# Mutations in an antibody Fv against a bacterial transcriptional accessory protein

Target, a bacterial transcriptional accessory protein (possibly a single domain): MAFPLDPRDKIETFEFDPRVKTPEDLVTGMELPGIVTNITNFGAFVDIGVHQDGLVHISQLAYRFVKDPNEVVKLHQHVRVKVLEVDRRRHRISLTMKF

Starting Fv, with heavy (H:) and light (L:) chains each numbered sequentially: VH: QVQLQQSGGGLVQPGGSMKIFCAASGFDIYLEYEDWVRQSPEKGLEWVAEITVGYVHSETYYAESVKGRFTITRDDSKSRMSLQMNSLRAEDTGIYYCSGTNLYNSYWGQGTTVTVSS VL: DIQLTQTPLSLPVSLGDQASISCRSSQSLEDSNGTNLLHWYLQKPGQSPKLLIYKASNRASGVPDRFSGSGSGTDFTLKISSVEAEDLGVYFCSQDLDLKTFGGGTKLEIK

In silico complex, binder last:
């Protein structure tokens, strides 16, 4: 039989930043919460709530050399990212975790 | 880093067709888009076409001077971009460079000559 | 199409001189983020172009600090504080705000 949670315990939830809803709302330097949606050998894709994932390139994951992105992030992890660049013509959002 | 190796090219008659290639190799290849840029004495550097390296979808863009005649494609499994050139004209003569770009770097192939002449 | 006009077409220099190359655009190159999408390339004889400066003022990896870019909107400048022999060649500006176009080039050569 599982014990119920104490109702006084804090439950941490994830919420996207309400300032942004589409890529057009993004500006360079914004700090945003996000969720890791995919990990590749060249970086991690992050959902920031604008209906288009951004990429944290492997060089932007940490201030140290990172050989494998799985050393720093994992799928579905809640992260904070900063917007480096939005290329609307090419549908690219570049993000960093180095801040 | 990334190295771009080009192949194809040569002499072709006006109205003919040709396909040229650009293969990316190297450590941890990451490109956001690739371009063809041609160079001639008369026009200098002239952008020809671009293909995005999509993880969601790929898009293609063409200079007005080649639209409808040239087709850019990419085989992601081989990291190889191609340019199919149809209905070639004398003004298409030049050195064709491929270029691959990410946020931090721009890489260029060695160039291949396409000559359109009778 | 966005047109880029470079001046001068040829720039004769002595080694050690300062050099300044201008690129003027037919319309603003500032994107919605306030970023100027103007880039500079050097093509040495017999070689393909190589990136020197991106987004008006950022040096590409490995580019010496004697190269600097400045400007915004429609007027951009590339400066070389002390020309070395390895700097000789043709300099091109390029924009990629709306498709992509190149300037006509500036040949940096010895007097």
């Amino acid at each position: 039989m599982a014990f119920p949670l104490d109702p006084r315990d804090k439950i941490e939830t994830f919420e996207f930043d309400p300032r942004v809803k589409t890529p057009e709302d993004l500006v360079t330097g914004m700090e945003l919460p996000g969720i890791v949606t995919n990990i590749t050998n060249f970086g991690a894709f992050v959902d920031i709530g604008v209906h288009q994932d951004g990429l944290v390139h492997i060089s932007q994951l940490a201030y140290r050399f990172v050989k494998d992105p799985n050393e720093v992030v994992k799928l579905h992890q809640h992260v904070r990212v900063k917007v480096l660049e939005v290329d609307r013509r090419r549908h690219r959002i570049s993000l960093t975790m180095k801040f | 880093q990334v190295q771009l190796q080009q192949s194809g090219g040569g002499l072709v008659q006006p109205g003919g067709s040709m396909k040229i290639f650009c293969a990316a190799s190297g450590f941890d290849i990451y490109l956001e888009y690739e371009d063809w840029v041609r160079q001639s004495p008369e026009k200098g550097l002239e952008w020809v076409a671009e293909i995005t390296v999509g993880y969601v979808h790929s898009e293609t863009y063409y200079a007005e001077s080649v639209k409808g005649r040239f087709t850019i494609t990419r085989d992601d499994s081989k990291s190889r971009m191609s340019l199919q050139m149809n209905s070639l004209r004398a003004e298409d003569t030049g050195i064709y460079y491929c270029s691959g770009t990410n946020l931090y770097n721009s890489y260029w192939g060695q160039g291949t000559t396409v000559t359109v002449s009778s | 199409d966005i047109q880029l006009t470079q001046t001068p077409l040829s720039l004769p220099v002595s080694l050690g001189d300062q050099a300044s190359i201008s690129c003027r655009s037919s319309q603003s190159l500032e994107d919605s983020n306030g970023t100027n999408l103007l880039h500079w390339y050097l093509q040495k004889p017999g070689q393909s172009p190589k990136l020197l400066i991106y987004k008006a003022s950022n040096r590409a990896s490995g580019v010496p600090d004697r190269f600097s870019g400045s400007g915004s909107g429609t007027d951009f400048t590339l400066k070389i504080s002390s020309v070395e022999a390895e700097d000789l060649g043709v300099y091109f500006c390029s924009q990629d705000l709306d498709l992509k176009t190149f300037g006509g080039g500036t040949k940096l050569e010895i007097k």

All structures and binding changes described here were predicted computationally, not observed experimentally.

## Step 1. Heavy position 102

The CDR-H3 mutation H:p.Asn102Val was predicted to stabilize the complex and gave the new running best. The asparagine had no stable partner, whereas valine packed against target His57. The pose also shifted: H:Glu32 and the H:Tyr30 backbone reached the same histidine, and H:Tyr30 traded target Leu55 for Asn41. Both packing and repositioning may have contributed.

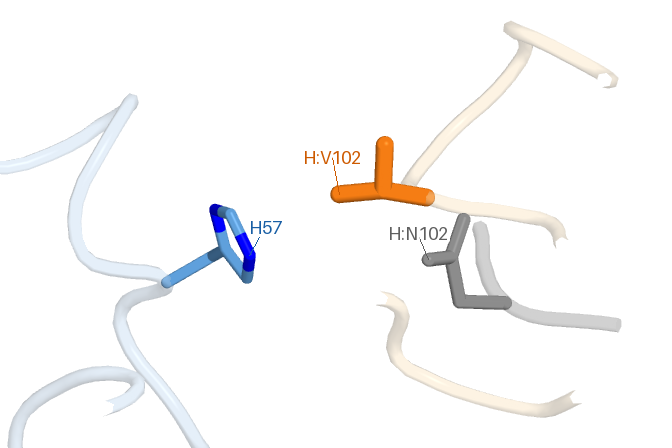
H:p.Asn102Val beside target His57, with the old side chain gray, the new one orange and the target blue. In every panel, a dashed line is a polar contact in that particular model; a bond that most other predictions lack is treated as absent in the text.

## Step 2. Heavy positions 50 and 55

With H:p.Glu50Tyr and H:p.Tyr55Leu, the modelled interaction became much weaker, and both were discarded. H:Glu50 had formed salt bridges with target Arg89 and Arg90, while H:Tyr55 had rested against target Asn38, Phe45 and Asp53. The variant could not be placed reliably. Losing the negative charge was a plausible cause, although the mutations were not separated here.

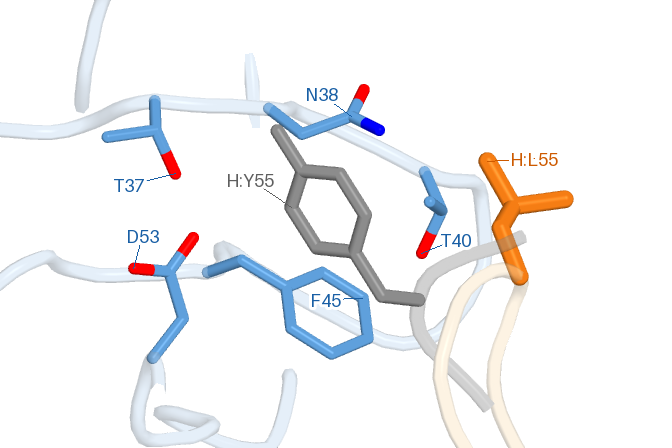
H:p.Tyr55Leu near target Asn38, Phe45 and Asp53.

## Step 3. Heavy positions 32 and 33

H:p.Glu32Arg with H:p.Tyr33Thr was predicted to destabilize the complex severely and was rejected. The original residues had packed against target His57 and Arg90, respectively, and no dependable pose emerged without them. Charge reversal near an arginine-rich surface, loss of the aromatic ring, or both could have been responsible.

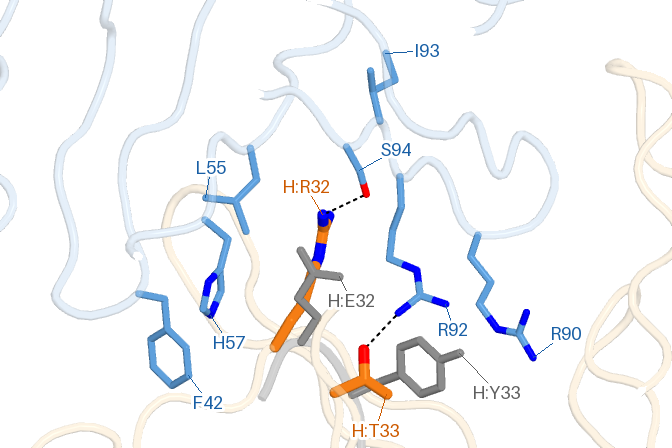
H:p.Glu32Arg and H:p.Tyr33Thr with target His57, Arg90 and Arg92.

## Step 4. Heavy positions 27 and 103

Combining H:p.Phe27Tyr and H:p.Leu103Phe left predicted stability essentially unchanged, so the running best stood. H:Tyr27 gained a contact with target Phe65, and H:Phe103 added target His57 to the leucine's partners, Gln60 and Leu84. The extra aromatic packing brought no evident benefit.

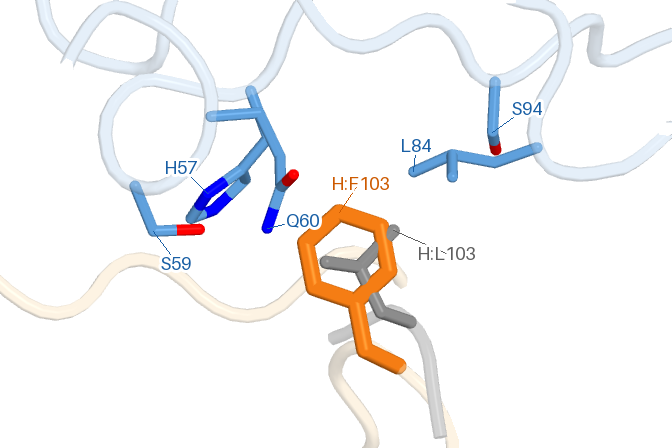
H:p.Leu103Phe among target His57, Gln60 and Leu84.

## Step 5. Light position 33

L:p.Asn33His made little difference to the modelled interaction and was not retained. The asparagine had only grazed target Val86, whereas histidine packed against and hydrogen-bonded to target Arg88. Such a polar contact may barely repay the cost of displacing water.

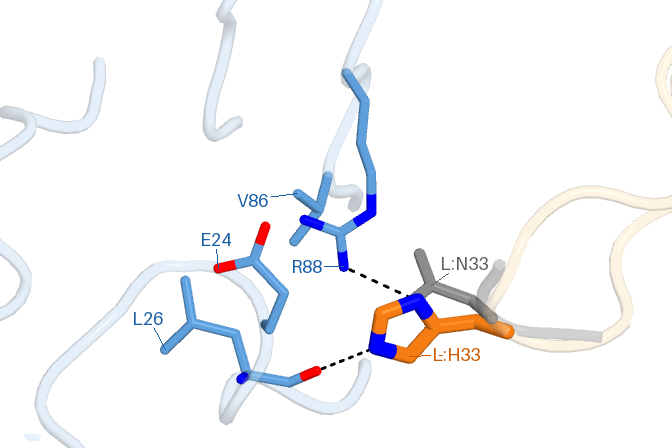
L:p.Asn33His near target Val86 and Arg88.

## Step 6. Heavy position 55

The modelled interaction grew stronger with H:p.Tyr55Lys, which joined the running best. Lysine preserved the tyrosine's packing on target Asn38 and Phe45, added a hydrogen bond to Thr37, and turned the Asp53 contact into a salt bridge. A hydrocarbon stem with a positive tip apparently suited this partly aromatic, partly acidic patch. Elsewhere, L:Ser32 gained a hydrogen bond to target Arg88, and H:Tyr61 lost one to the target Arg89 backbone.

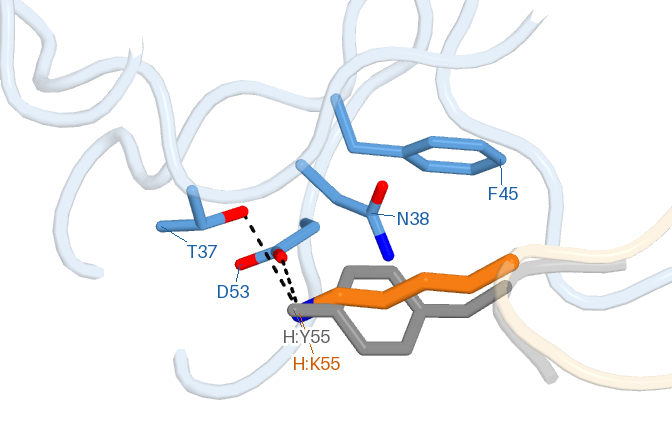
H:p.Tyr55Lys with target Thr37, Asn38, Phe45 and Asp53.

## Step 7. Heavy position 53

H:p.Val53Pro was predicted to destabilize the complex and was dropped. Proline kept both the packing on target Phe42 and the backbone hydrogen bond to target Arg92, so its own contacts did not explain the result. H:Val53's neighbor H:Thr52 lost touch with target Arg90, possibly reflecting loop strain, although new packing appeared elsewhere.

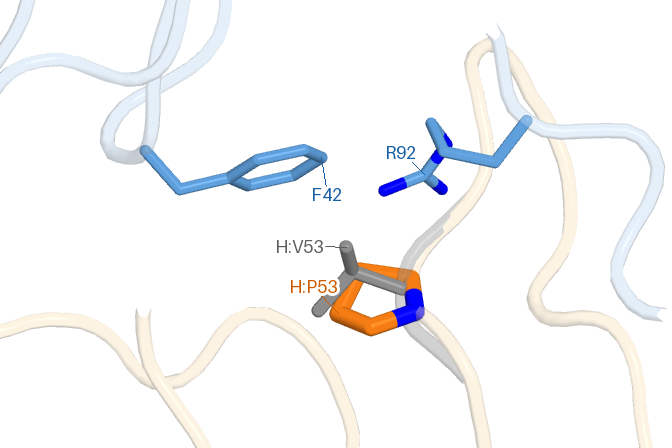
H:p.Val53Pro beside target Phe42 and Arg92.

## Step 8. Heavy positions 53 and 102, light position 98

Together, H:p.Val53Ala, H:p.Val102Gln and L:p.Asp98Phe greatly weakened the modelled interaction, and none was kept. Alanine retained the backbone bond to target Arg92 but no longer reached Phe42. Glutamine still packed on target His57 and added a hydrogen bond, while light position 98 remained marginal to target Arg89. H:Tyr104 also lost its bond to the target Leu84 backbone. Reduced hydrophobic packing may have mattered, but no single mutation could be blamed.

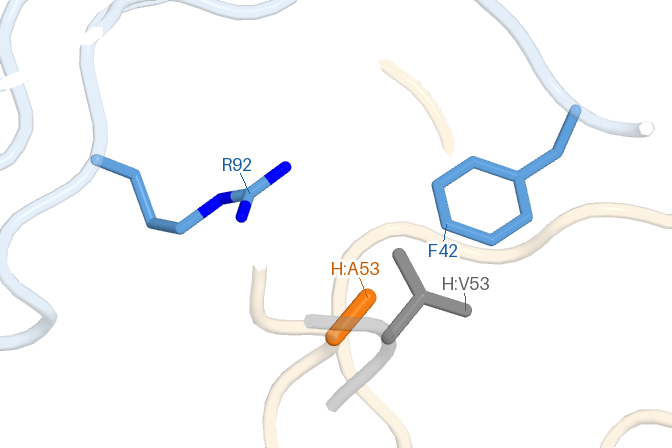
H:p.Val53Ala beside target Phe42 and Arg92.

## Step 9. Heavy positions 54 and 59, light position 33

H:p.Gly54Ile, H:p.Glu59Tyr and L:p.Asn33Phe were jointly predicted to destabilize the complex and were set aside. Both heavy positions, previously little engaged, now packed on target His91. L:Phe33 lay against target Val86 and Arg88 but lacked the hydrogen bonds that asparagine made in the running best to the target Pro23 and Leu26 backbones. H:Tyr30 and H:Val53 also lost contacts, suggesting that the added bulk disturbed the fit.

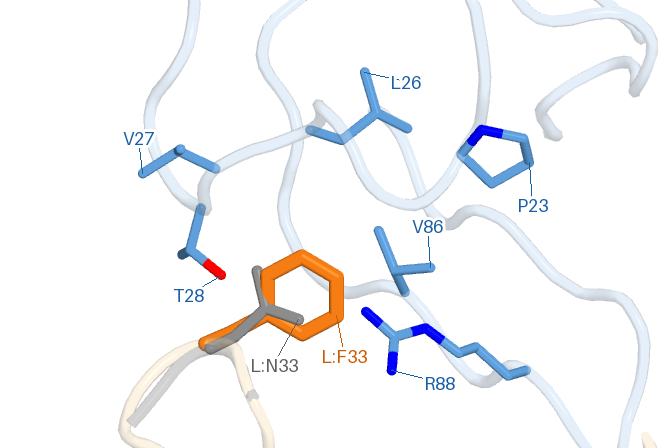
L:p.Asn33Phe near target Pro23, Leu26, Val86 and Arg88, with the old binder laid onto the new pose.

## Step 10. Heavy position 32

H:p.Glu32Leu alone made the modelled interaction far weaker and was rejected. Glutamate had packed against target His57, and the leucine variant had no trustworthy placement. That contact hardly explained so large an effect, but the nearby target Arg92 and Ser94 suggested a site needing a polar, perhaps acidic, group.

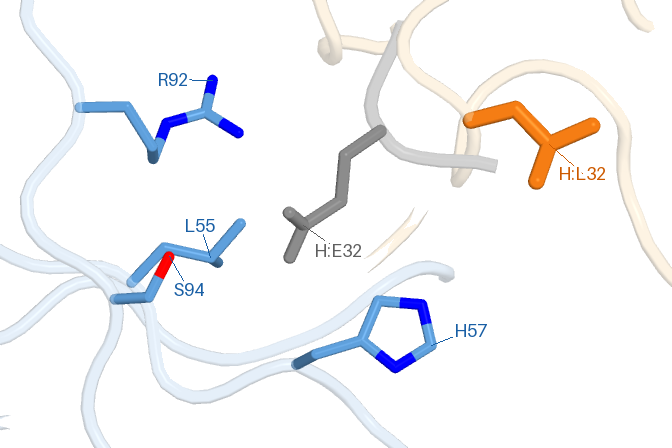
H:p.Glu32Leu laid onto the earlier design's pose, with target Leu55, His57, Arg92 and Ser94.

## Step 11. Heavy position 32, light positions 96 and 98

The combination of H:p.Glu32Gln, L:p.Asp96Glu and L:p.Asp98Glu was predicted to destabilize the complex, leaving the running best in place. Glutamine maintained the packing on target His57. L:Glu96 kept the salt bridge to target Arg90 but lost the backbone bond to Arg89, and L:Glu98 lost a glancing contact with that residue. The bond from H:Tyr104 to target Leu84 also disappeared. Either charge or side-chain length could have mattered.

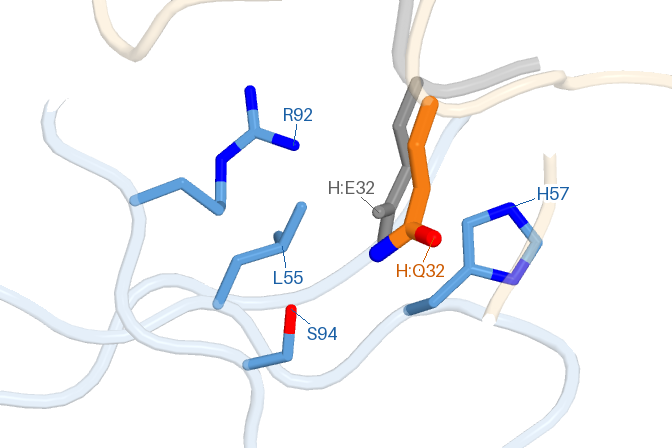
H:p.Glu32Gln with target Leu55, His57, Arg92 and Ser94.

## Step 12. Heavy position 50

The modelled interaction weakened sharply with H:p.Glu50Ala, which was discarded. Alanine lost the salt bridges to target Arg89 and Arg90, and contacts from L:Asp96 and H:Thr52 to these arginines were lost with them. New packing on target Phe42 and Asp53 did not compensate. The glutamate thus appeared to anchor the arginine pair, consistent with step 2.

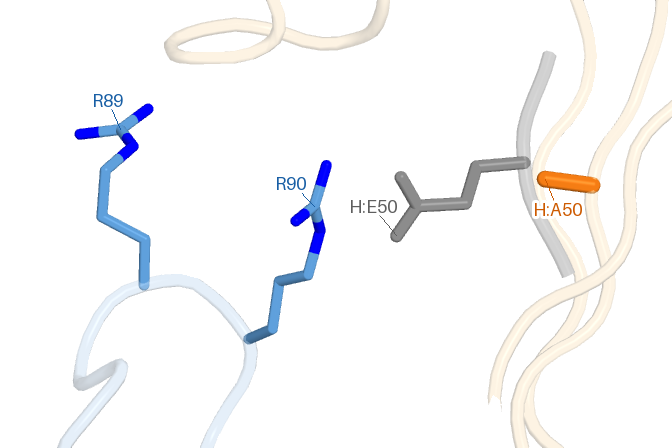
H:p.Glu50Ala with target Arg89 and Arg90.

## Step 13. Heavy position 104

H:p.Tyr104Leu was predicted to be roughly neutral and was not adopted. Leucine still packed against target Glu85 but lacked the tyrosine's hydrogen bond to the target Leu84 backbone. That bond therefore seemed dispensable, and its loss was unlikely to account for steps 8 and 11.

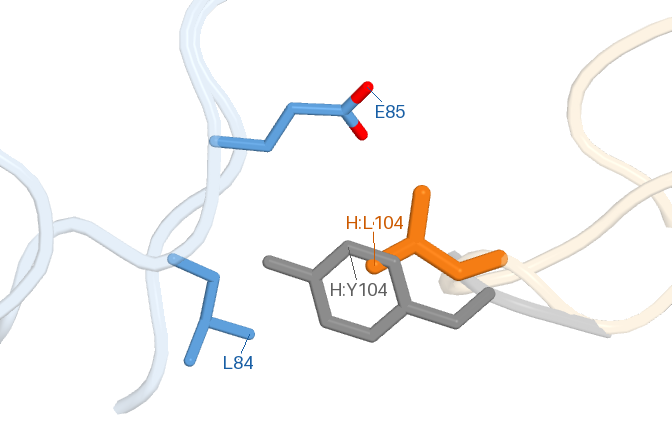
H:p.Tyr104Leu beside target Leu84 and Glu85.

## Step 14. Heavy position 52, light positions 33 and 100

H:p.Thr52Val, L:p.Asn33His and L:p.Lys100Pro together strengthened the modelled interaction and were carried forward. Valine packed on target Arg90 as threonine had. Histidine kept the contacts with target Pro23 and Val86 but not Leu26. Proline removed a positive charge near target Arg90 and packed against Arg89.

Elsewhere, H:Glu32 gained a salt bridge to target Arg92 and L:Asp98 a backbone bond to target Arg89, while L:Ser32 released target Arg88. Relief of repulsion was a plausible explanation, particularly as histidine alone had been neutral in step 5, but proline was never tested separately.

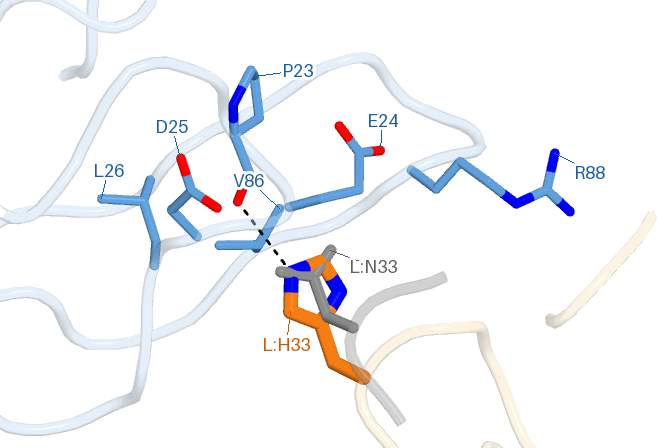
L:p.Asn33His among target Pro23, Leu26, Val86 and Arg88.

## Step 15. Heavy position 101 and light position 37

H:p.Thr101Asn with L:p.Leu37Arg was predicted to stabilize the complex, and both entered the running best. Neither original residue had engaged the target steadily, nor did H:Asn101. L:Arg37 formed salt bridges with target Glu85 and Asp87 and hydrogen-bonded to the Val86 backbone. These gains probably outweighed new like-charge approaches, of L:Arg37 to target Arg90 and L:Asp96 to target Asp87, although an indirect contribution from H:Asn101 remained possible.

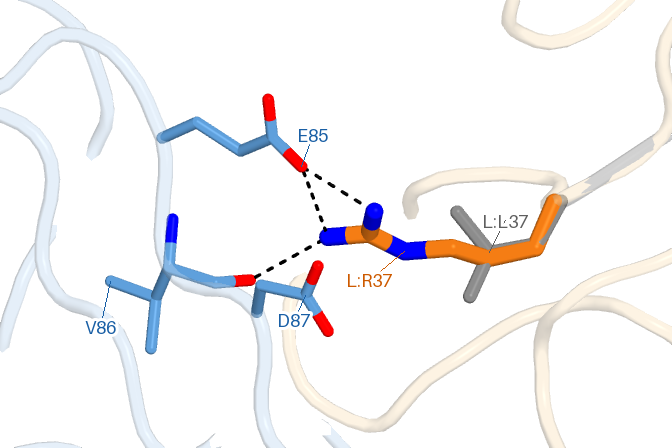
L:p.Leu37Arg with target Glu85, Val86 and Asp87.

## Final design and target preferences

The design from step 15 was the best overall, with a confidently predicted interface and a far stronger modelled interaction than the starting Fv.

Final sequence: VH: QVQLQQSGGGLVQPGGSMKIFCAASGFDIYLEYEDWVRQSPEKGLEWVAEIVVGKVHSETYYAESVKGRFTITRDDSKSRMSLQMNSLRAEDTGIYYCSGNVLYNSYWGQGTTVTVSS VL: DIQLTQTPLSLPVSLGDQASISCRSSQSLEDSHGTNRLHWYLQKPGQSPKLLIYKASNRASGVPDRFSGSGSGTDFTLKISSVEAEDLGVYFCSQDLDLPTFGGGTKLEIK

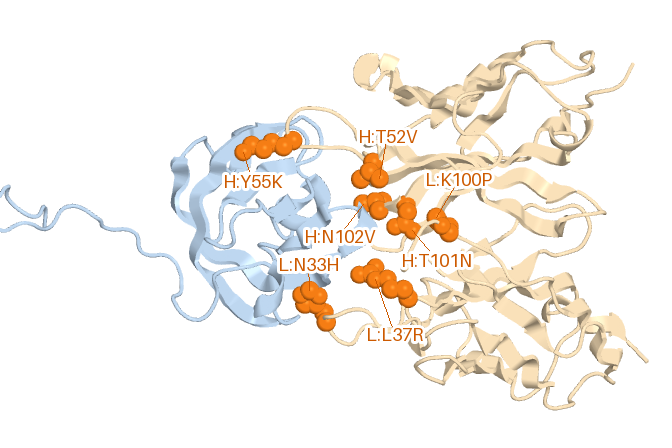
The final complex, with the target pale blue, the binder pale orange and side chains differing from the start as orange spheres.

The predictions favored matching charge patch by patch. Acidic H:Glu50, L:Asp96 and H:Glu32 served the target's Arg89, Arg90 and Arg92 cluster. Basic H:Lys55 met target Asp53, while L:Arg37 and L:Lys55 met the acidic patch around target Glu85. Compact hydrophobic side chains completed the fit, with H:Val102 on target His57 and H:Val53 on target Phe42, supported by aromatic packing from H:Tyr30 and H:Tyr33. More tentatively, the models favored an uncharged light position 100 and a hydrogen-bond donor at light position 33.

They disfavored nonpolar replacements for H:Glu32 or H:Glu50 and proline at heavy position 53, and gave no reward for bulk that merely added contacts.